# Mutating a minibinder against ribosomal protein L30

The target was 50S ribosomal protein L30 from Candidatus Woesearchaeota: MAKKQKAQDQQVVGEDSTLKELRQKITDNKVVLGTERVLKALREQAVERVLVARNCPDQIRNDLVHYAALVNIPIITLGLNNEELGVFCKKNFFVSVLATQ

The starting design was a 78-residue helical minibinder: GFSPEDKARIAKKIIESNAEDIKQYPDYAERFEKLAKKAKSPEAVEKLLELDKEFLEKEYGQTPEQYERYLERLKRQQ

The site had two main parts. Target strand residue L33 led through G34 into a helix bearing T35, E36 and R37. Beside it, the target's K91–S96 loop presented hydrophobic F93, F94 and V95, with N82 and E83 nearby. The binder met this surface with helices 1, 3 and 4 and adjoining loops.

All structures were predicted and all binding outcomes inferred from them; nothing was measured. Each mutant was made from, and compared with, the best design so far, the incumbent.

## S17->T, Q24->E, Y25->H

Binder S17 grazed target N92 and Q24 lay against target R37, while Y25 touched target E36 and R37 and hydrogen-bonded to the L33 backbone. The modelled interface was essentially unchanged in quality, so the incumbent stayed. H25 kept only the R37 contact, but binder E59 gained contacts with target G34 and T35, perhaps compensating.

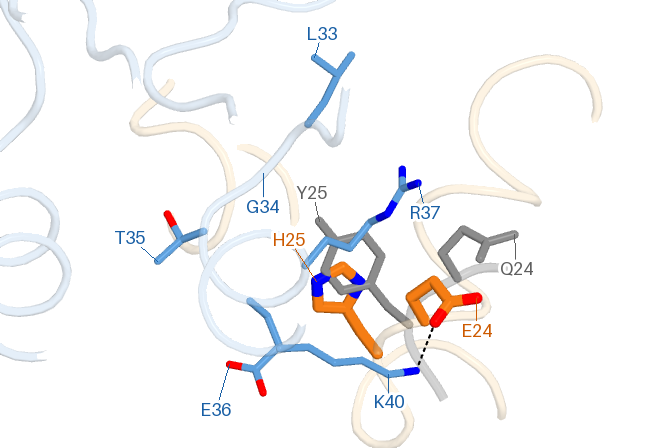
Y25->H and Q24->E near target L33, E36 and R37, with old side chains gray, new ones orange and target residues blue. The close-ups each come from a single predicted structure, whose polar contacts are dashed; the text goes by what most predictions agree on, which may be fewer bonds.

## N18->V, Y25->R, Y60->L

Binder N18 touched target F93, and Y25 lay along target E36 and R37. Y60, on helix 3, covered target L33, G34, F93 and V95 and hydrogen-bonded to L33 and S96. By the model, this mutant was far less likely to bind. It could not be placed reliably, possibly because two interface rings vanished together.

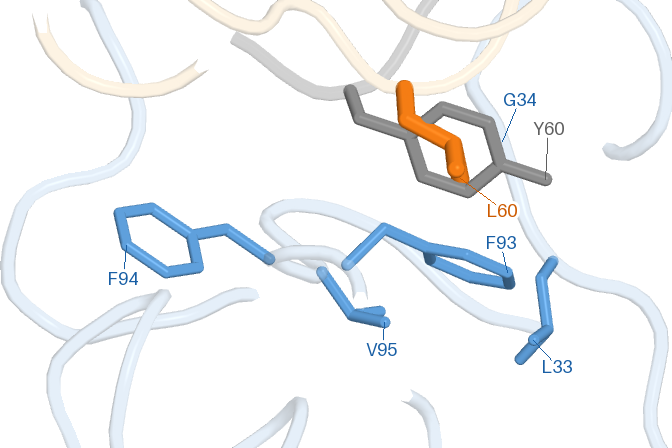
Y60->L beside target L33, G34, F93 and V95.

## R69->A, Q77->T

On binder helix 4, R69 formed a salt bridge with target E83 and leaned on F94, while Q77 hydrogen-bonded to target N92. The modelled interface deteriorated. A69 only brushed F94 and T77 had no lasting partner; new contacts elsewhere apparently could not repay the loss of reach and charge.

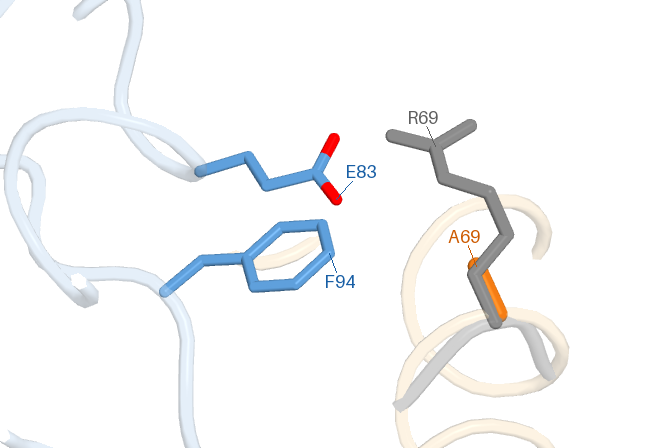
R69->A beside target E83 and F94.

## D21->Y, Q62->M, Q77->E

Binder D21 paired with target K91 and touched F93. Loop residue Q62 rested on target F94 and hydrogen-bonded to its backbone, and Q77 reached target N92. Binding became far less likely in the model, with no dependable placement. Losing the salt bridge may have contributed, though the mutations were not separated.

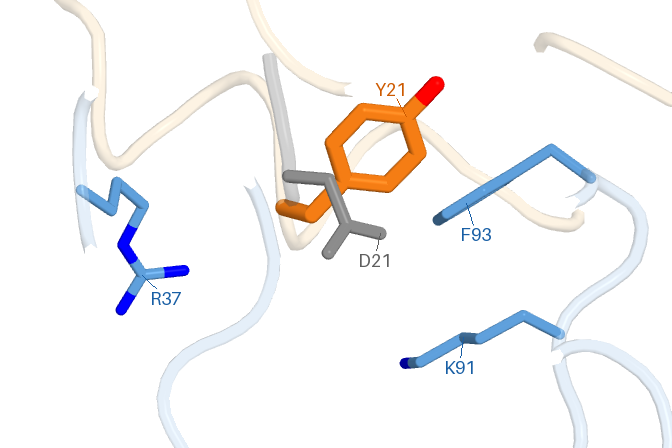
D21->Y near target R37, K91 and F93.

## R69->I, Y70->W

Binder R69 spanned target E83 and F94, and neighbouring Y70 sat against target N92 and F93. The modelled interface deteriorated sharply, leaving the binder's position uncertain. Isoleucine cannot form a salt bridge, and tryptophan may have crowded the target loop.

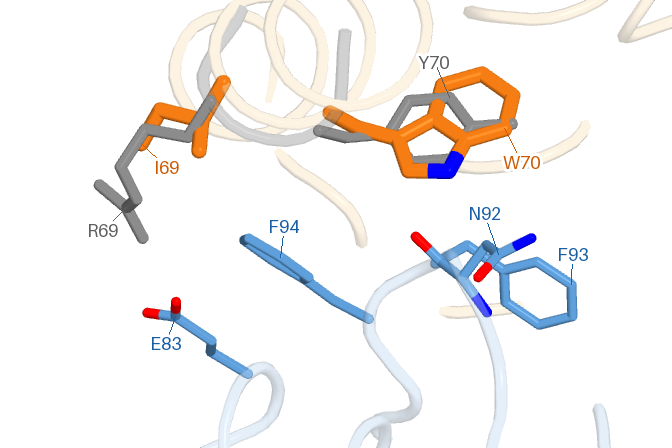
Y70->W and R69->I against target E83, N92, F93 and F94.

## F2->L, D6->E, Q62->M

Binder F2 and D6 made no sustained target contact, whereas Q62 held target F94 through packing and a hydrogen bond. The modelled interface improved, and this mutant became the incumbent.

M62 touched both target F93 and F94, although its hydrogen bond was gone, as was that from binder G61 to target N82. A flexible, nonpolar side chain plausibly suited those two rings, but L2 and E6, still out of contact, may have helped indirectly. The earlier setback involving Q62->M therefore probably depended on its companions.

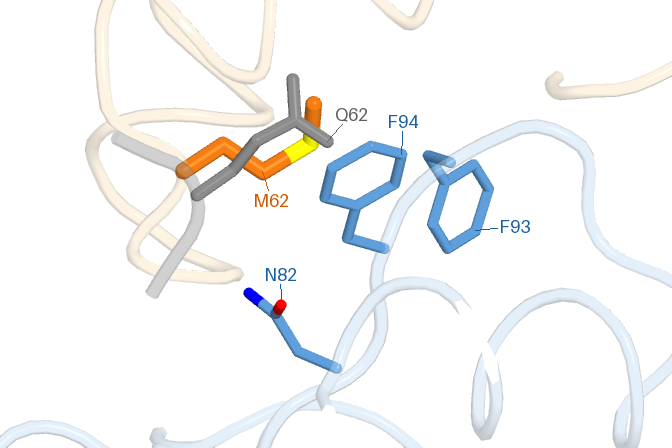
Q62->M beside target N82, F93 and F94.

## M62->F, Q66->W, R73->T

In the new incumbent, M62 covered target F93 and F94, and Q66 hydrogen-bonded to target N82 while touching F94. Binder R73 engaged target E83 and the N92 backbone. The model made this mutant much less likely to bind. No trustworthy arrangement emerged; two bulky rings may have competed for room around F94 just as a salt bridge was removed.

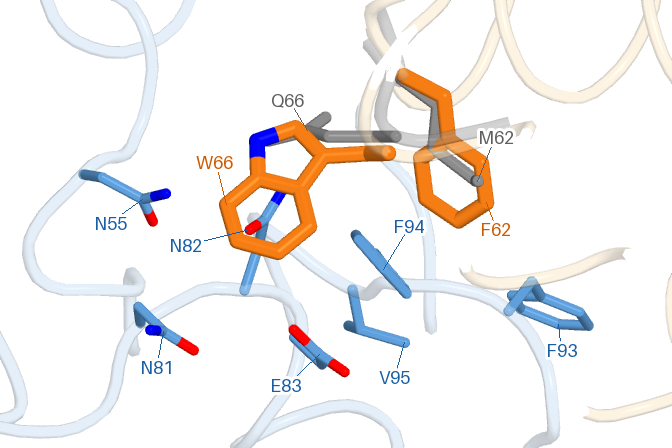
Q66->W and M62->F, overlaid on the incumbent's pose, near target N82, F93 and F94.

## E59->Q, Y60->L, R73->Q

Binder E59 touched target E36 and shared a backbone hydrogen bond with T35. Y60 covered the target's L33/G34/F93/V95 patch, and R73 paired with target E83. A large deterioration of the modelled interface followed, with no reliable docking. Both mutants carrying L60 had now fared badly, suggesting, without proving, that leucine could not replace the ring.

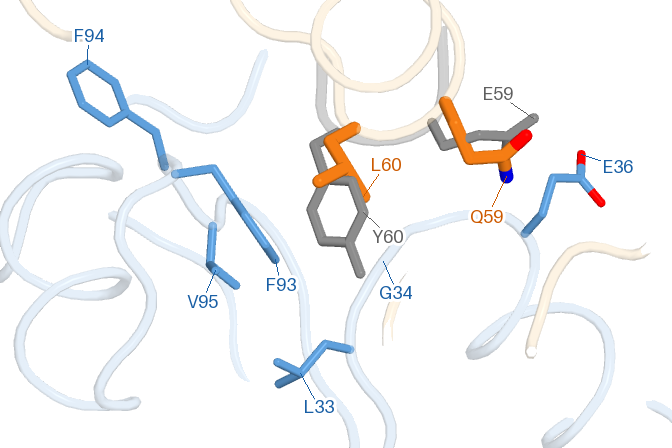
Y60->L and E59->Q, superimposed on the incumbent's pose, near target L33, E36 and F93.

## Q24->D, Y25->D, E72->D

Binder Q24 and Y25 both touched target R37, with Y25 also reaching target E36 and L33; E72 had no regular target partner. This mutant was less likely to bind, by the model. Binder D24 and D21 gained salt bridges to R37, but D25 lost contact and D21 stopped packing against target K91. Extra charge pairing seemingly did not replace the lost packing.

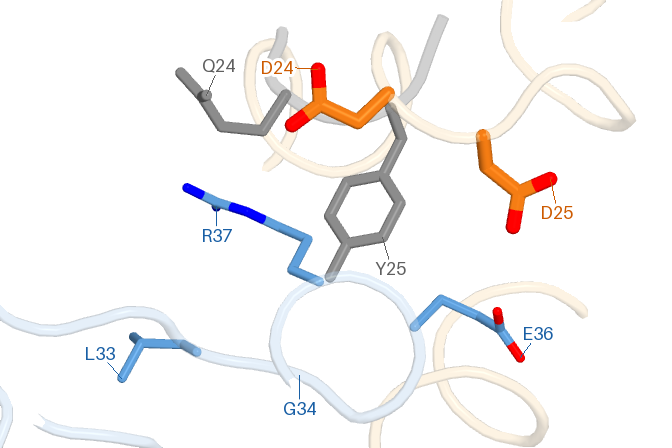
Y25->D and Q24->D beside target L33, E36 and R37.

## Y60->G, M62->F, Y70->F

Binder Y60, M62 and Y70 all converged on target F93. The modelled interface deteriorated severely, and no placement was convincing. Glycine removed an entire side chain and can loosen a helix, making it a likely contributor, though neither phenylalanine could be cleared.

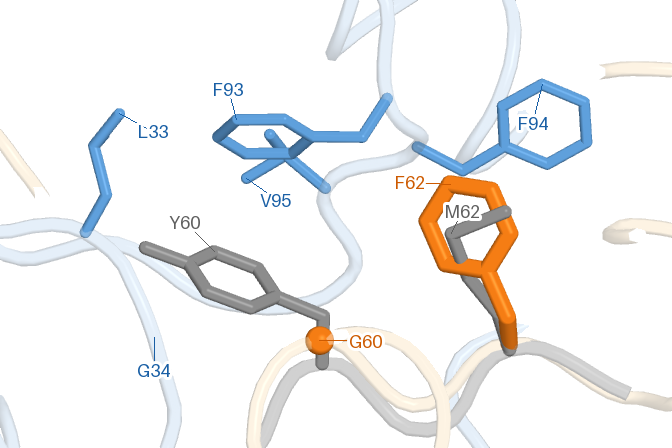
Y60->G and M62->F, overlaid on the incumbent's pose, near target L33, F93, F94 and V95.

## L56->Y, Y60->M, R73->N

Binder L56 and Y60 shared target F93, while R73 held target E83 and N92. By the model, binding was far less likely, and the complex was poorly defined. Methionine may have lacked the flat face suited to this patch, with added bulk at 56 and lost charge at 73 possibly compounding matters.

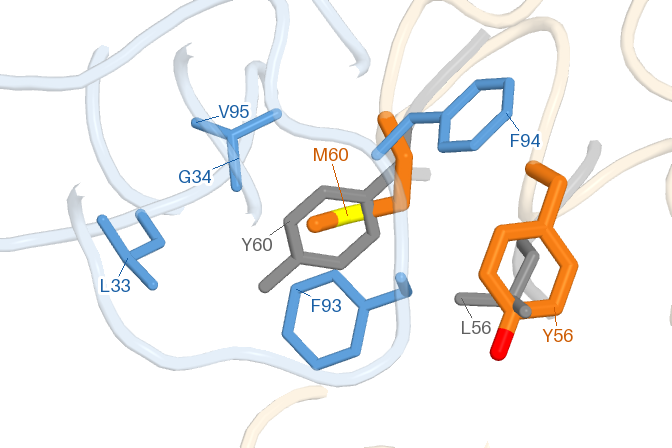
Y60->M and L56->Y beside target L33, G34, F93 and V95.

## N18->F, Y25->D, F32->Y

Binder N18 touched target F93, Y25 met target L33, E36 and R37, and F32 made no persistent target contact. The modelled interface deteriorated greatly. F18 still reached F93, but D25 again lost contact and binder D21 again lost its packing on target K91. That repetition cast suspicion on D25, although the contacts did not explain the larger decline.

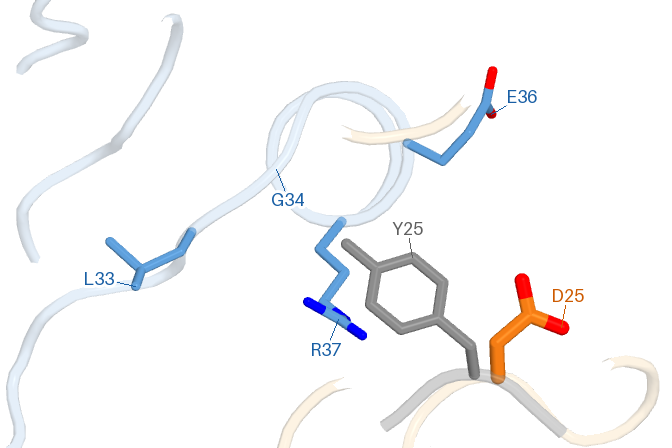
Y25->D near target L33, G34, E36 and R37.

## E59->R, Y60->W, Y70->F

Binder E59 lay by target T35 and E36, Y60 on the hydrophobic patch, and Y70 against target N92 and F93. The mutant proved much less likely to bind in the model, which found no secure fit. Arginine may have been unwelcome near target R37, or tryptophan too large for the patch.

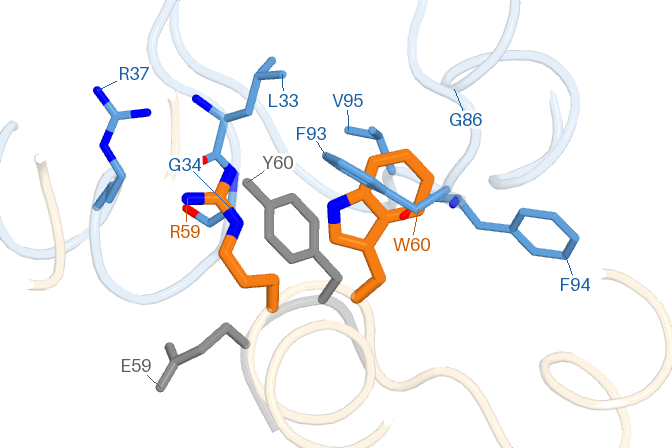
Y60->W and E59->R, placed on the incumbent's pose, near target L33, R37 and F93.

## Y60->W, M62->L, Q77->N

Binder Y60 and M62 together covered target F93 through V95, and Q77 hydrogen-bonded to target N92. Here the modelled interface deteriorated steeply. Without a credible complex the cause stayed uncertain, but a second setback with W60 was consistent with a size limit.

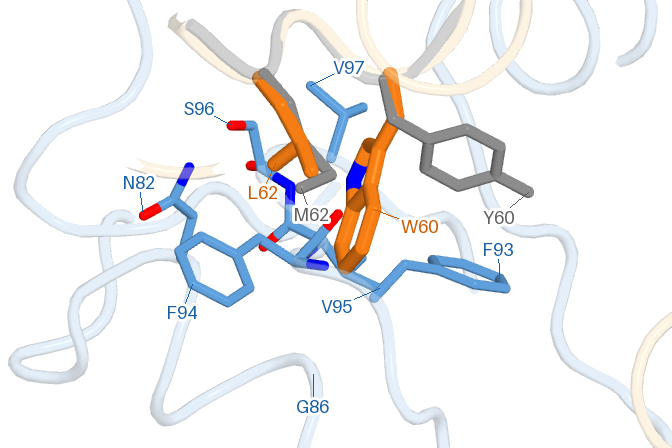
Y60->W and M62->L, overlaid on the incumbent's pose, near target F93, F94 and V95.

## Q24->K, Q66->E, L74->I

Binder Q24 rested on target R37, Q66 engaged target N82 and F94, and L74 touched target N92. By the model, this mutant was more likely to bind, and all three mutations were carried forward.

Each new residue kept those partners, and binder Y70 extended onto target F94. Glutamate may have accepted a better hydrogen bond from N82. Yet K24 put positive charge beside R37, and binder Y25 lost its hydrogen bond to target L33, so the contacts did not fully explain the gain.

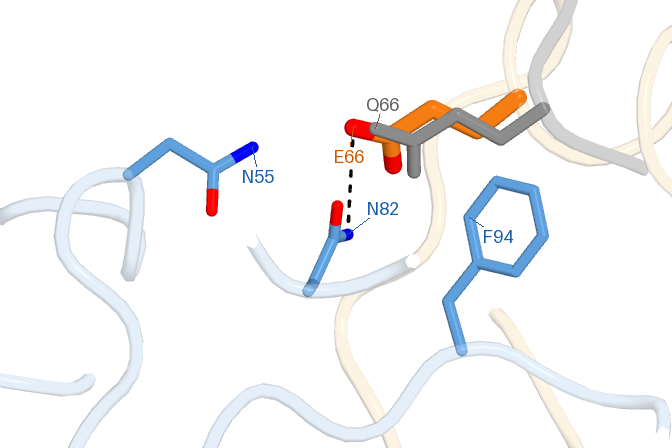
Q66->E beside target N55, N82 and F94.

## S17->D, Y60->F

Binder S17 now hydrogen-bonded to target N92, while Y60 lay over target L33, G34, F93 and V95 without its original hydrogen bonds. The modelled interface improved, making this mutant the incumbent.

D17 kept the N92 bond. F60 retained all four packing partners, and its backbone hydrogen-bonded to target S96. Binder Y25 regained its bond to target L33 and E59 added contacts with target G34 and T35, although binder N18 and D21 lost packing on the target loop. The ring apparently mattered more than its hydroxyl, but neither mutation was tested alone.

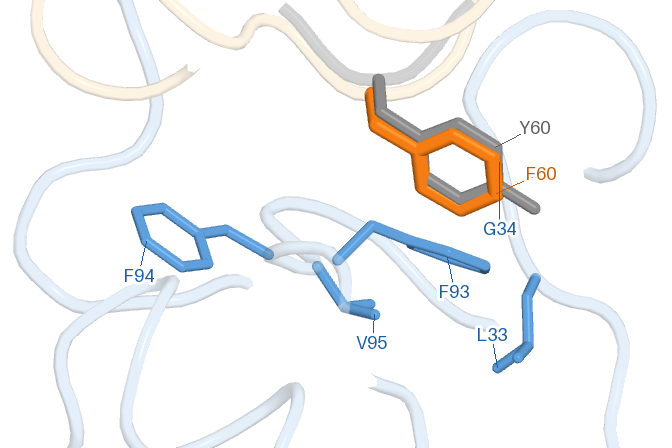
Y60->F against target L33, G34, F93 and V95.

## The final design and what the target favored

The best design carried F2->L, D6->E, S17->D, Q24->K, Y60->F, Q62->M, Q66->E and L74->I. By the model, it was far more likely to bind than the start.

Its sequence was: GLSPEEKARIAKKIIEDNAEDIKKYPDYAERFEKLAKKAKSPEAVEKLLELDKEFLEKEFGMTPEEYERYLERIKRQQ

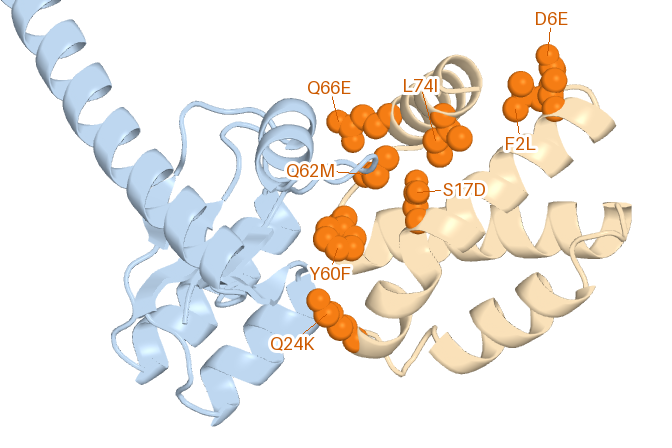
The final complex, with the target pale blue, the binder pale orange and mutated side chains as orange spheres.

Because mutations came in groups, individual preferences remained inferences. The predictions favored a hydrophobic centre around target F93 and F94, built from binder L56, F60, M62 and Y70. Position 60 appeared to need phenylalanine or tyrosine, and flexible methionine suited 62.

Around that centre, they favored binder E59 against target G34–R37, a ring at 25 beside target R37, and matched polar partners: D21 for target K91, E66 for target N82, R69 and R73 for target E83, and D17 and Q77 for target N92.

They disfavored mutants that put leucine, methionine, glycine or tryptophan at binder position 60, aspartate at 25, or larger rings at 62, 66 or 70, as well as those that gave up a salt bridge to target E83 or K91.